# Side-chain preferences of an antibody Fv against a Corynebacterium recombinase-like domain

The surface covered by the binder combines two kinds of terrain: helices that expose nonpolar side chains among charged ones, and loops formed by the long N-terminal segment and the very end of the chain. It belongs to a recombinase-like domain-containing protein from Corynebacterium, and the sequence used here may be one domain of that protein.

Target sequence: MTRYLEPTQSRHGAPTNYELQLAHAVEALFSAGADTPEVLAEGLNNADVPGPGGSPWTAESFRNEMSRLGE

Starting antibody Fv: VH: QVQLVQSGAEVKKPGASVKVSCKGSGYTFTDYFMHWVRQAPGQRLEWIGEIYPKYGKTKYNQKFKGRVTLTVDISASTAYMELSSLRSEDTAVYYCARPLYKSVLFTIIGIWGQGTLVTVSS VL: DVVMTQSPLSLPVTPGEPASISCRSSQSLDLFDLKYPLNWYLQKPGQSPQLLIYGASKRASGVPDRFSGSGSGTDFTLKISRVEAEDVGVYYCMQGFISPHTFGQGTKVEIK

Backbone model:
């Protein structure tokens, strides 16, 4: 049986503790029913999960960060 | 080229433990999660858990209720899965697998080891 | 746990004909505008699974153009435009967002 070619490796840097913590927090909020960027940003702020550069989350910064992390 | 090479088949009795190794090569071992997945004969694939080698951070499928332990030896570029208190229903092929990307948000398993058959029988 | 349900579970096809496999998740896999974490794998006889499609619709490197994926929310589809002999095996969908990550039952594709 012939296998297809192997997938190419990622070019992104290694995950940081910030990224690991954020991914877990987002998963938890989704599992609890948060389903819009507005609600997710609010949930992250209420949980004191700092946004990029330490700033509070907005729907916009959440969308941007999720796009970056989902790559 | 990226490879994951696993230890050989194991035959165990109920109540024993098994430790499967998975050596990664062709990439920076500490940059990627290592996932473990099993497949009992004729059954669907089942995710066991993940470990991030750089920090030793783990996440487990609650189905295994603390029977599974994932570890790494960074100096040997090797991941380990230990499953204790074995039962006959743990008979399966066990795979280590690496994500396609370094991303933490989504798990896209891209590269698989060859599999290790673990048989649990009286 | 997110339950992944595939149909059909068995899919005999004539070589050169198209094939279509459905995967439904018990909850939405959408993360807004991002195509998510629905992956498709092929496990050929005697082999480990191999990645075909990720992000619902993106082909992994080296996967032939005859494979395509689509869908969002809870409903996803893998299509093979012209099935070839090397395509036989079991196809699995997988969600990779919510732990524990879960797979569908598999769809066995065979040449009839």

The structures and the direction of every change in binding come from computation, and neither has been checked by experiment. Each step compares a variant with the parent, the best design up to that point. Binder residues carry H: for the heavy chain or L: for the light chain, while target residues have no prefix. Numbering runs sequentially along each chain and follows no antibody convention.

## Step 1: L:L34→T + L:S61→Y

A leucine in CDR-L1 becomes smaller and polar, and a serine in CDR-L2 becomes aromatic. The starting Fv cannot be placed reliably on the target, so the contacts of its residues are unknown. The predicted effect is roughly neutral. Placement remains uncertain, and neither mutation is kept.

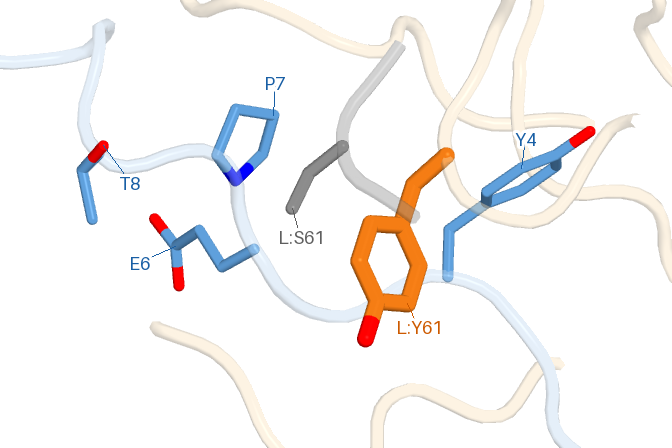
L:S61→Y with target Y4, E6, P7 and T8, showing the old side chain in gray, the new one in orange and target residues in blue. Each close-up shows one of several predicted models, with close polar atoms joined by dashes; only those that persist from model to model count as bonds in the text.

## Step 2: L:Y36→F

This mutation removes the hydroxyl from a CDR-L1 tyrosine whose partners are unknown. With an essentially neutral predicted effect, it leaves the parent in place. The hydroxyl seems to matter little in this background.

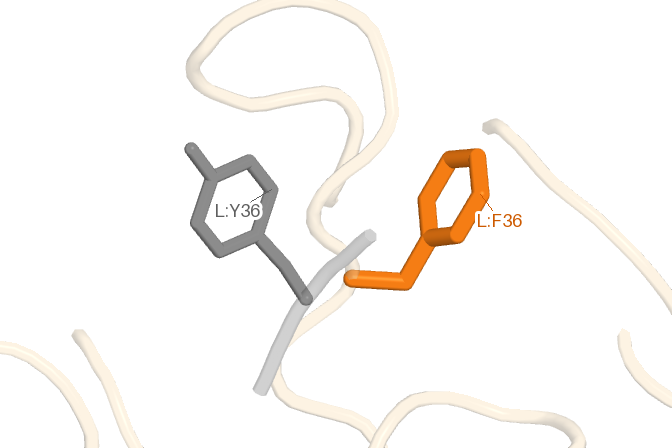
L:Y36→F, with no target residue near enough to be drawn.

## Step 3: H:F33→Y + H:G110→S + L:F97→Y

Phenylalanines in CDR-H1 and CDR-L3 and a glycine in CDR-H3, none with assignable contacts, all become hydroxyl-bearing residues. The predicted effect is negative, and the set is dropped. Added polarity or reduced backbone freedom could be responsible, but there is no dependable structure to consult.

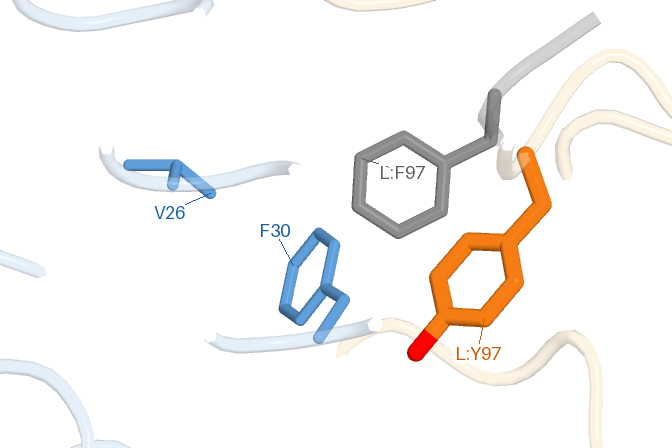
L:F97→Y beside target V26 and F30.

## Step 4: H:S103→G

Glycine replaces a CDR-H3 serine of undetermined contacts, removing its side chain and loosening the backbone. The predicted effect is close to neutral. No defined binding arrangement emerges, and serine stays.

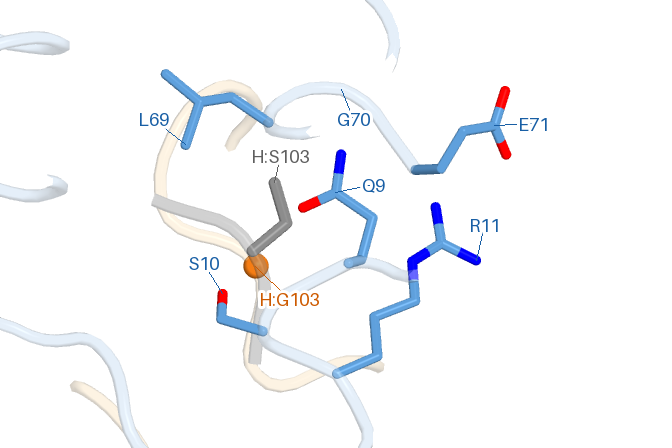
H:S103→G among target Q9, S10, R11, L69, G70 and E71.

## Step 5: H:V104→I + H:L105→F

Adjacent nonpolar residues in CDR-H3, again without known partners, are both enlarged. Together the mutations have a negative predicted effect and are discarded. The extra bulk may be hard to accommodate, although the unresolved complex cannot show where.

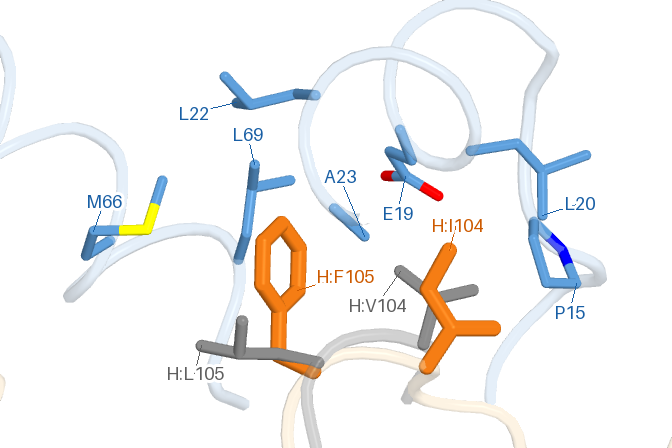
H:V104→I + H:L105→F with target P15, E19, L20, A23, M66 and L69.

## Step 6: H:V104→P + L:I98→L

The CDR-H3 valine becomes proline, and a CDR-L3 isoleucine becomes its isomer leucine. Neither old residue has established contacts. The predicted effect is strongly positive, and this variant becomes the parent.

The complex now has a defined arrangement. H:P104 nestles against P15, E19, L20, A23 and L69, where the N-terminal loop meets the helices, and L:L98 rests on F30. Proline offers a compact nonpolar ring while restricting the backbone, so it plausibly holds CDR-H3 in a shape suited to this largely hydrophobic patch. This comparison alone cannot divide the credit between the mutations.

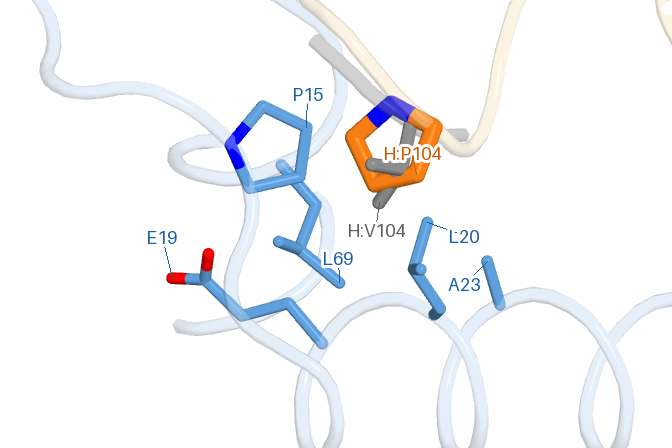
H:V104→P with target P15, E19, L20, A23 and L69.

## Step 7: H:F33→I

In CDR-H1, the ring of H:F33 lies against L20. Exchanging it for isoleucine has a negative predicted effect, so phenylalanine is retained. H:I33 makes no lasting contact, probably because it is too short to reach L20. New contacts from H:D31 to G13 and the A14 backbone apparently do not offset this loss and that of packing at S67 and E71.

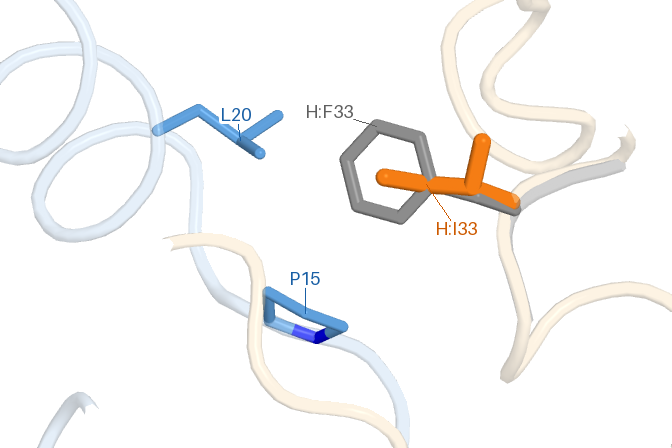
H:F33→I near target P15 and L20.

## Step 8: H:Y101→R + H:P104→V + L:S99→T

In CDR-H3, H:Y101 touches E71 and H:P104 occupies the patch around P15, while in CDR-L3 the backbone of L:S99 hydrogen-bonds to E27. The predicted effect of replacing them is negative, and the parent stands.

H:R101 still touches E71, and L:T99 adds packing and a side-chain hydrogen bond to E27. However, H:V104 misses L69, H:S103 leaves E71, and a salt bridge between L:D33 and R63 disappears. Losing proline may outweigh the gains at E27, though no mutation is isolated here.

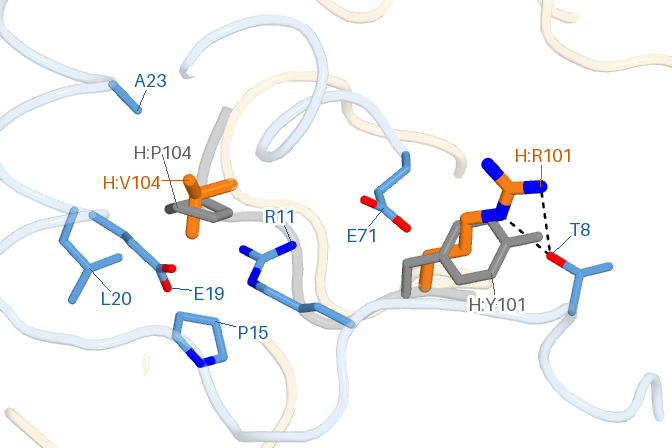
H:Y101→R + H:P104→V with target T8, R11, P15, E19, L20, A23 and E71.

## Step 9: H:Y52→F

H:Y52 in CDR-H2 packs against P15 and L20 and hydrogen-bonds to the P15 backbone. Removing its hydroxyl gives a positive predicted effect, and H:F52 joins the parent.

The ring keeps its packing without the hydrogen bond. Elsewhere, H:Y101 gains contact with P7 and Q9, and H:K102 with R11. One interpretation is that the bond did not repay the cost of stripping water from a hydroxyl in this nonpolar setting.

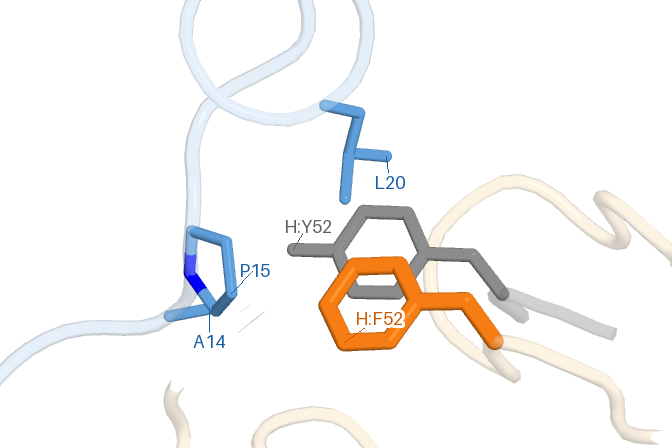
H:Y52→F beside target A14, P15 and L20.

## Step 10: H:K102→P + H:F106→G + L:D33→F

Within CDR-H3, H:K102 lies along R11 and hydrogen-bonds to the backbone of target H12, while H:F106 covers G70. L:D33 in CDR-L1 has no persistent partner in this parent. The predicted effect is strongly negative, and nothing is carried forward.

H:P102 only grazes H12, G13 and P15, and H:G106 loses contact, although L:F33 reaches M66. The Fv shifts, breaking the H:Y32 hydrogen bond to Q9 and the H:R98 salt bridge to E6. Removing long CDR-H3 side chains probably loosens the loop's hold, but their separate costs are unknown.

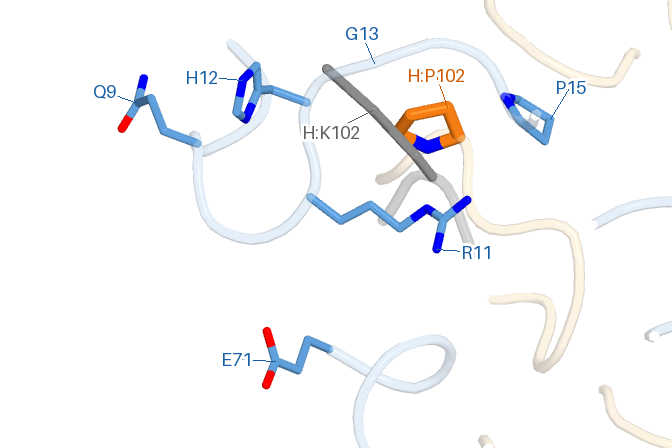
H:K102→P with target Q9, R11, H12, G13, P15 and E71.

## Step 11: H:K102→P + H:P104→I + L:H101→Y

The lysine at R11 and H12 is now changed along with the proline that touches P15, E19, A23 and L69, and a CDR-L3 histidine without stable contacts. A large negative effect is predicted, leaving the parent unchanged.

H:P102 packs against H12 and P15 but cannot donate a hydrogen bond, H:I104 lacks the L69 contact, and L:Y101 finds no partner. The Fv again moves on the target. Proline at H:102 does not appear to substitute for proline at H:104.

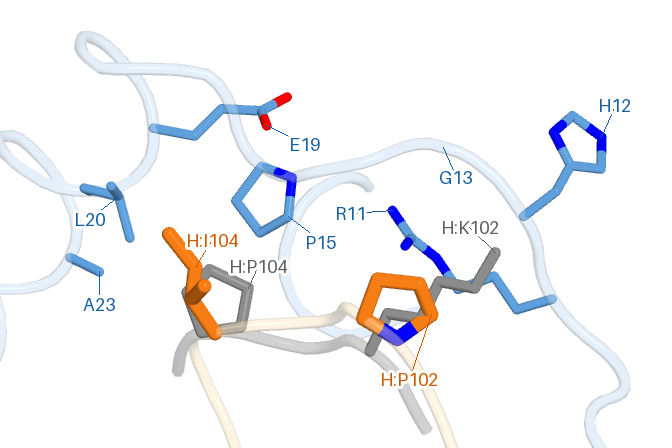
H:K102→P + H:P104→I with target R11, H12, G13, P15, E19, L20 and A23.

## Step 12: H:P104→V

Here the proline facing P15, E19, A23 and L69 returns to valine with no accompanying mutation. The predicted effect is strongly negative, so proline stays.

Valine touches the same residues and L20 as well, so the local contacts do not explain the loss. Backbone restraint by proline is a likelier explanation. Because the position is isolated, this result also suggests that H:P104 supplies much of the gain in step 6.

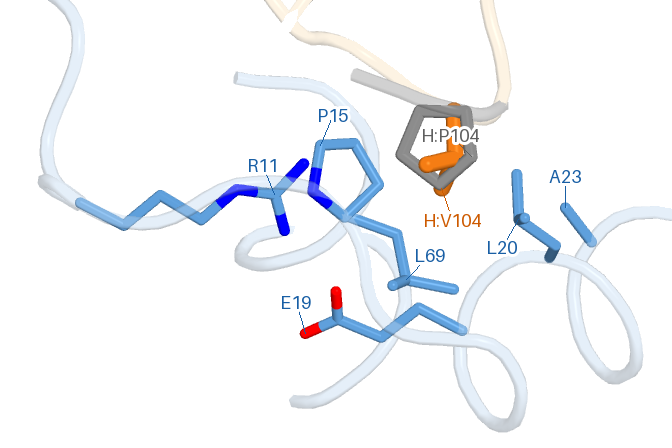
H:P104→V among target R11, P15, E19, L20, A23 and L69.

## Step 13: H:K54→I + H:Y101→T + L:S99→H

H:K54 in CDR-H2 brushes A14, H:Y101 rests on P7 and Q9, and L:S99 holds E27 through its own backbone. For the combination the predicted effect is positive, and all three mutations enter the parent.

L:H99 keeps the backbone bond and adds side-chain hydrogen bonding and packing with E27. H:T101 touches E71, whereas H:I54 has no regular partner. As the Fv repositions, H:Y55 bonds to the N17 backbone and H:L105 meets G70, while H:S103 releases E71. Fuller engagement of E27 may help, as may the new orientation, but no single mutation can be credited.

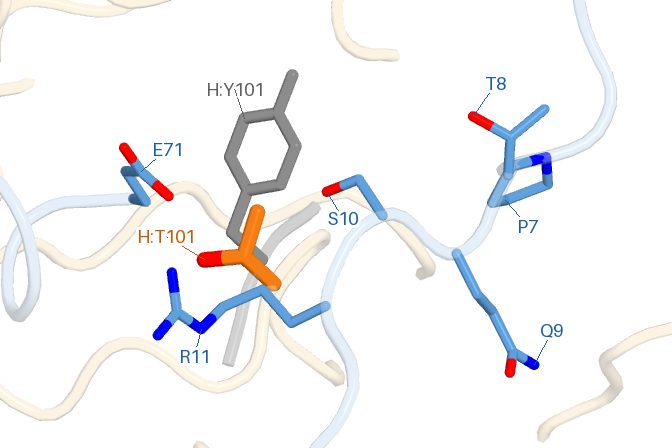
H:Y101→T with target P7, T8, Q9, S10, R11 and E71.

## Step 14: L:L31→T

Threonine replaces a CDR-L1 leucine that leans on F30. The predicted effect is about neutral, and leucine is kept. L:T31 only skims F30, but L:F32 gains V26, and the framework residues L:L51 and L:V63 reach L5 and Y4 of the target. These gains may compensate, or the leucine contact may contribute little.

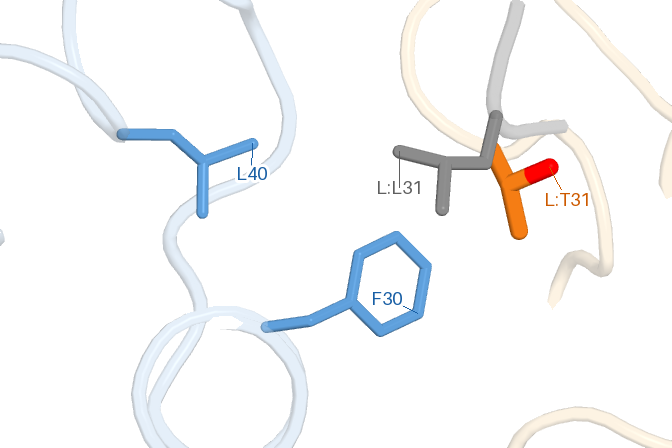
L:L31→T near target F30 and L40.

## Step 15: H:F33→I + H:K102→P

This pair alters the ring that covers L20 and the lysine that engages R11 and H12. Its predicted effect is strongly negative, and it is set aside.

H:I33 loses L20, and H:P102 makes only glancing contact with G13 and P15. Hydrogen bonds from H:Y32 to Q9 and from H:Y55 to N17 also vanish. The penalty exceeds that of H:F33→I alone, which suggests a role for the lysine, although the parents differ.

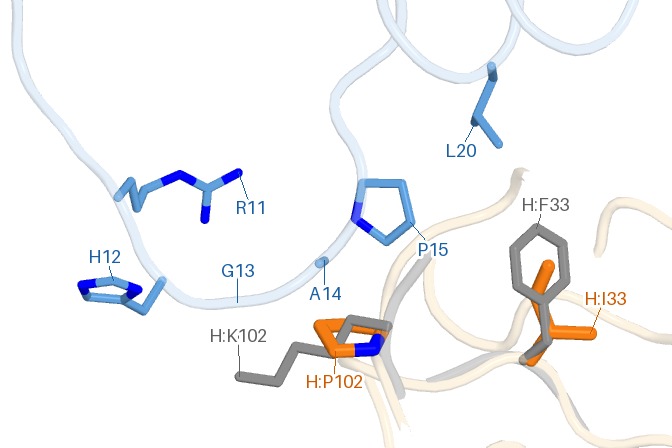
H:F33→I + H:K102→P with target R11, H12, G13, A14, P15 and L20.

## Step 16: H:R98→E

At the base of CDR-H3, H:R98 makes marginal contact with Q9. Reversing its charge produces a negative predicted effect, and arginine remains. H:E98 has no consistent partner, while L:D33 regains its salt bridge to R63, so the contacts offer little explanation. Since arginine pairs with E6 in an earlier parent, repulsion from that acidic residue is one possibility.

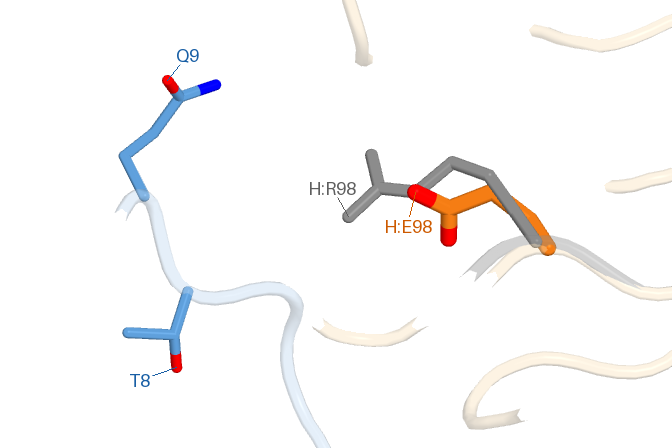
H:R98→E beside target T8 and Q9.

## Step 17: H:I54→K + H:K57→T + L:H99→T

In CDR-H2, H:I54 has no firm contact and H:K57 lightly touches L20 and Q21, while L:H99 in CDR-L3 bonds to and packs against E27. The predicted effect is negative, so the parent is retained.

Neither new heavy-chain residue engages the target. L:T99 preserves the hydrogen bonds to E27, but neither it nor L:F97 packs there, and the bonds to Q9 and N17 are lost. Poorer coverage of E27 may contribute, though the CDR-H2 mutations could also be responsible.

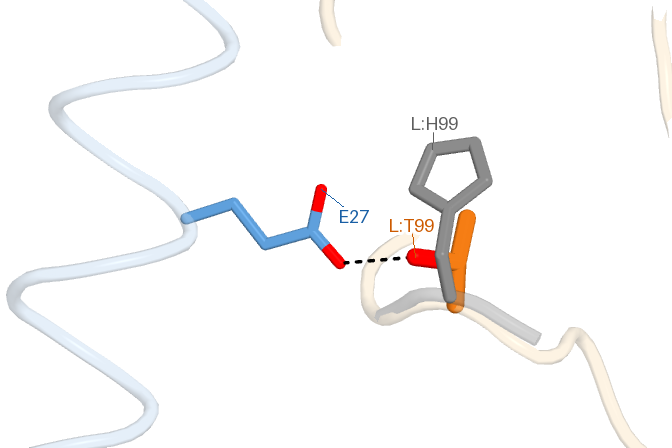
L:H99→T with target E27.

## Step 18: L:F97→V

The CDR-L3 ring of L:F97 spans E27 and F30, about a helical turn apart. With valine in its place the predicted effect is negative, and the mutation is not adopted. L:V97 reaches only F30, and the Fv shifts, separating H:Y32 from Q9, H:P104 from L69 and H:L105 from G70. The larger ring probably helps to orient the whole binder.

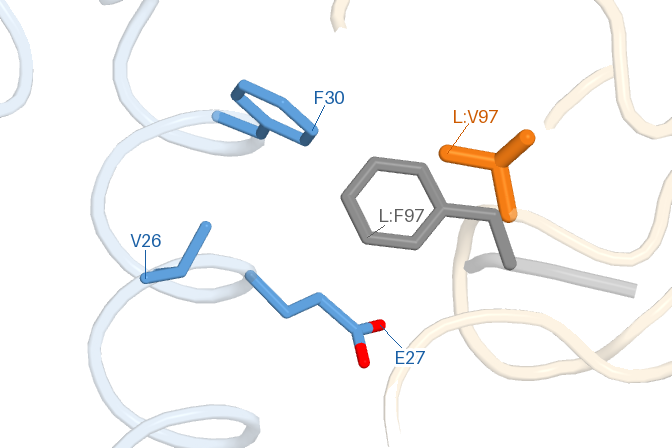
L:F97→V beside target V26, E27 and F30.

## The highest-ranked design

The variant from step 13 is the best of the series, with a strongly positive predicted effect relative to the start and a confidently modelled interface. It carries H:Y52→F + H:K54→I + H:Y101→T + H:V104→P + L:I98→L + L:S99→H.

Its sequence: VH: QVQLVQSGAEVKKPGASVKVSCKGSGYTFTDYFMHWVRQAPGQRLEWIGEIFPIYGKTKYNQKFKGRVTLTVDISASTAYMELSSLRSEDTAVYYCARPLTKSPLFTIIGIWGQGTLVTVSS VL: DVVMTQSPLSLPVTPGEPASISCRSSQSLDLFDLKYPLNWYLQKPGQSPQLLIYGASKRASGVPDRFSGSGSGTDFTLKISRVEAEDVGVYYCMQGFLHPHTFGQGTKVEIK

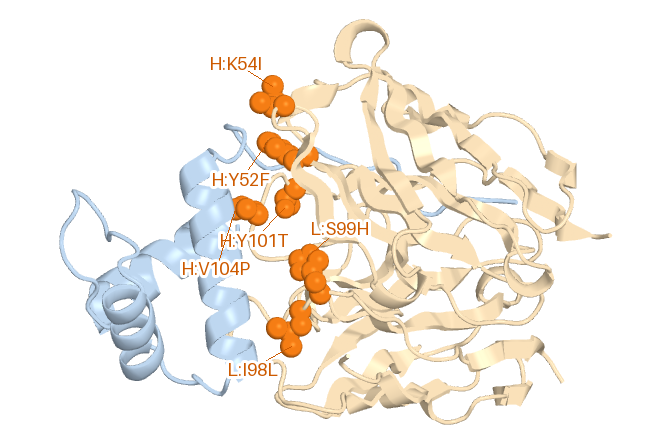
The whole final complex, with the target in pale blue, the binder in pale orange and side chains that differ from the start as orange spheres.

## What the target asks of a binder

The predictions favor a nonpolar center built around P15, L20, A23 and L69. Proline at H:104 has the clearest support, and the neighboring H:L105 and H:F106 extend the packing toward M66 and G70. Over L20, phenylalanine is preferred to isoleucine at H:33 and to tyrosine at H:52.

Along the N-terminal loop, the models favor arginine at H:98 and, on evidence from combined mutations, a long hydrogen-bond donor such as lysine at H:102. At E27 and F30 they favor an aromatic ring at L:97. L:L98, L:H99 and a salt bridge from H:K59 complete that site, although none is tested alone.

The changes to avoid, by these predictions, are β-branched replacements for H:P104, smaller aliphatic residues at H:33 or L:97, an acidic residue at H:98 and, probably, proline at H:102.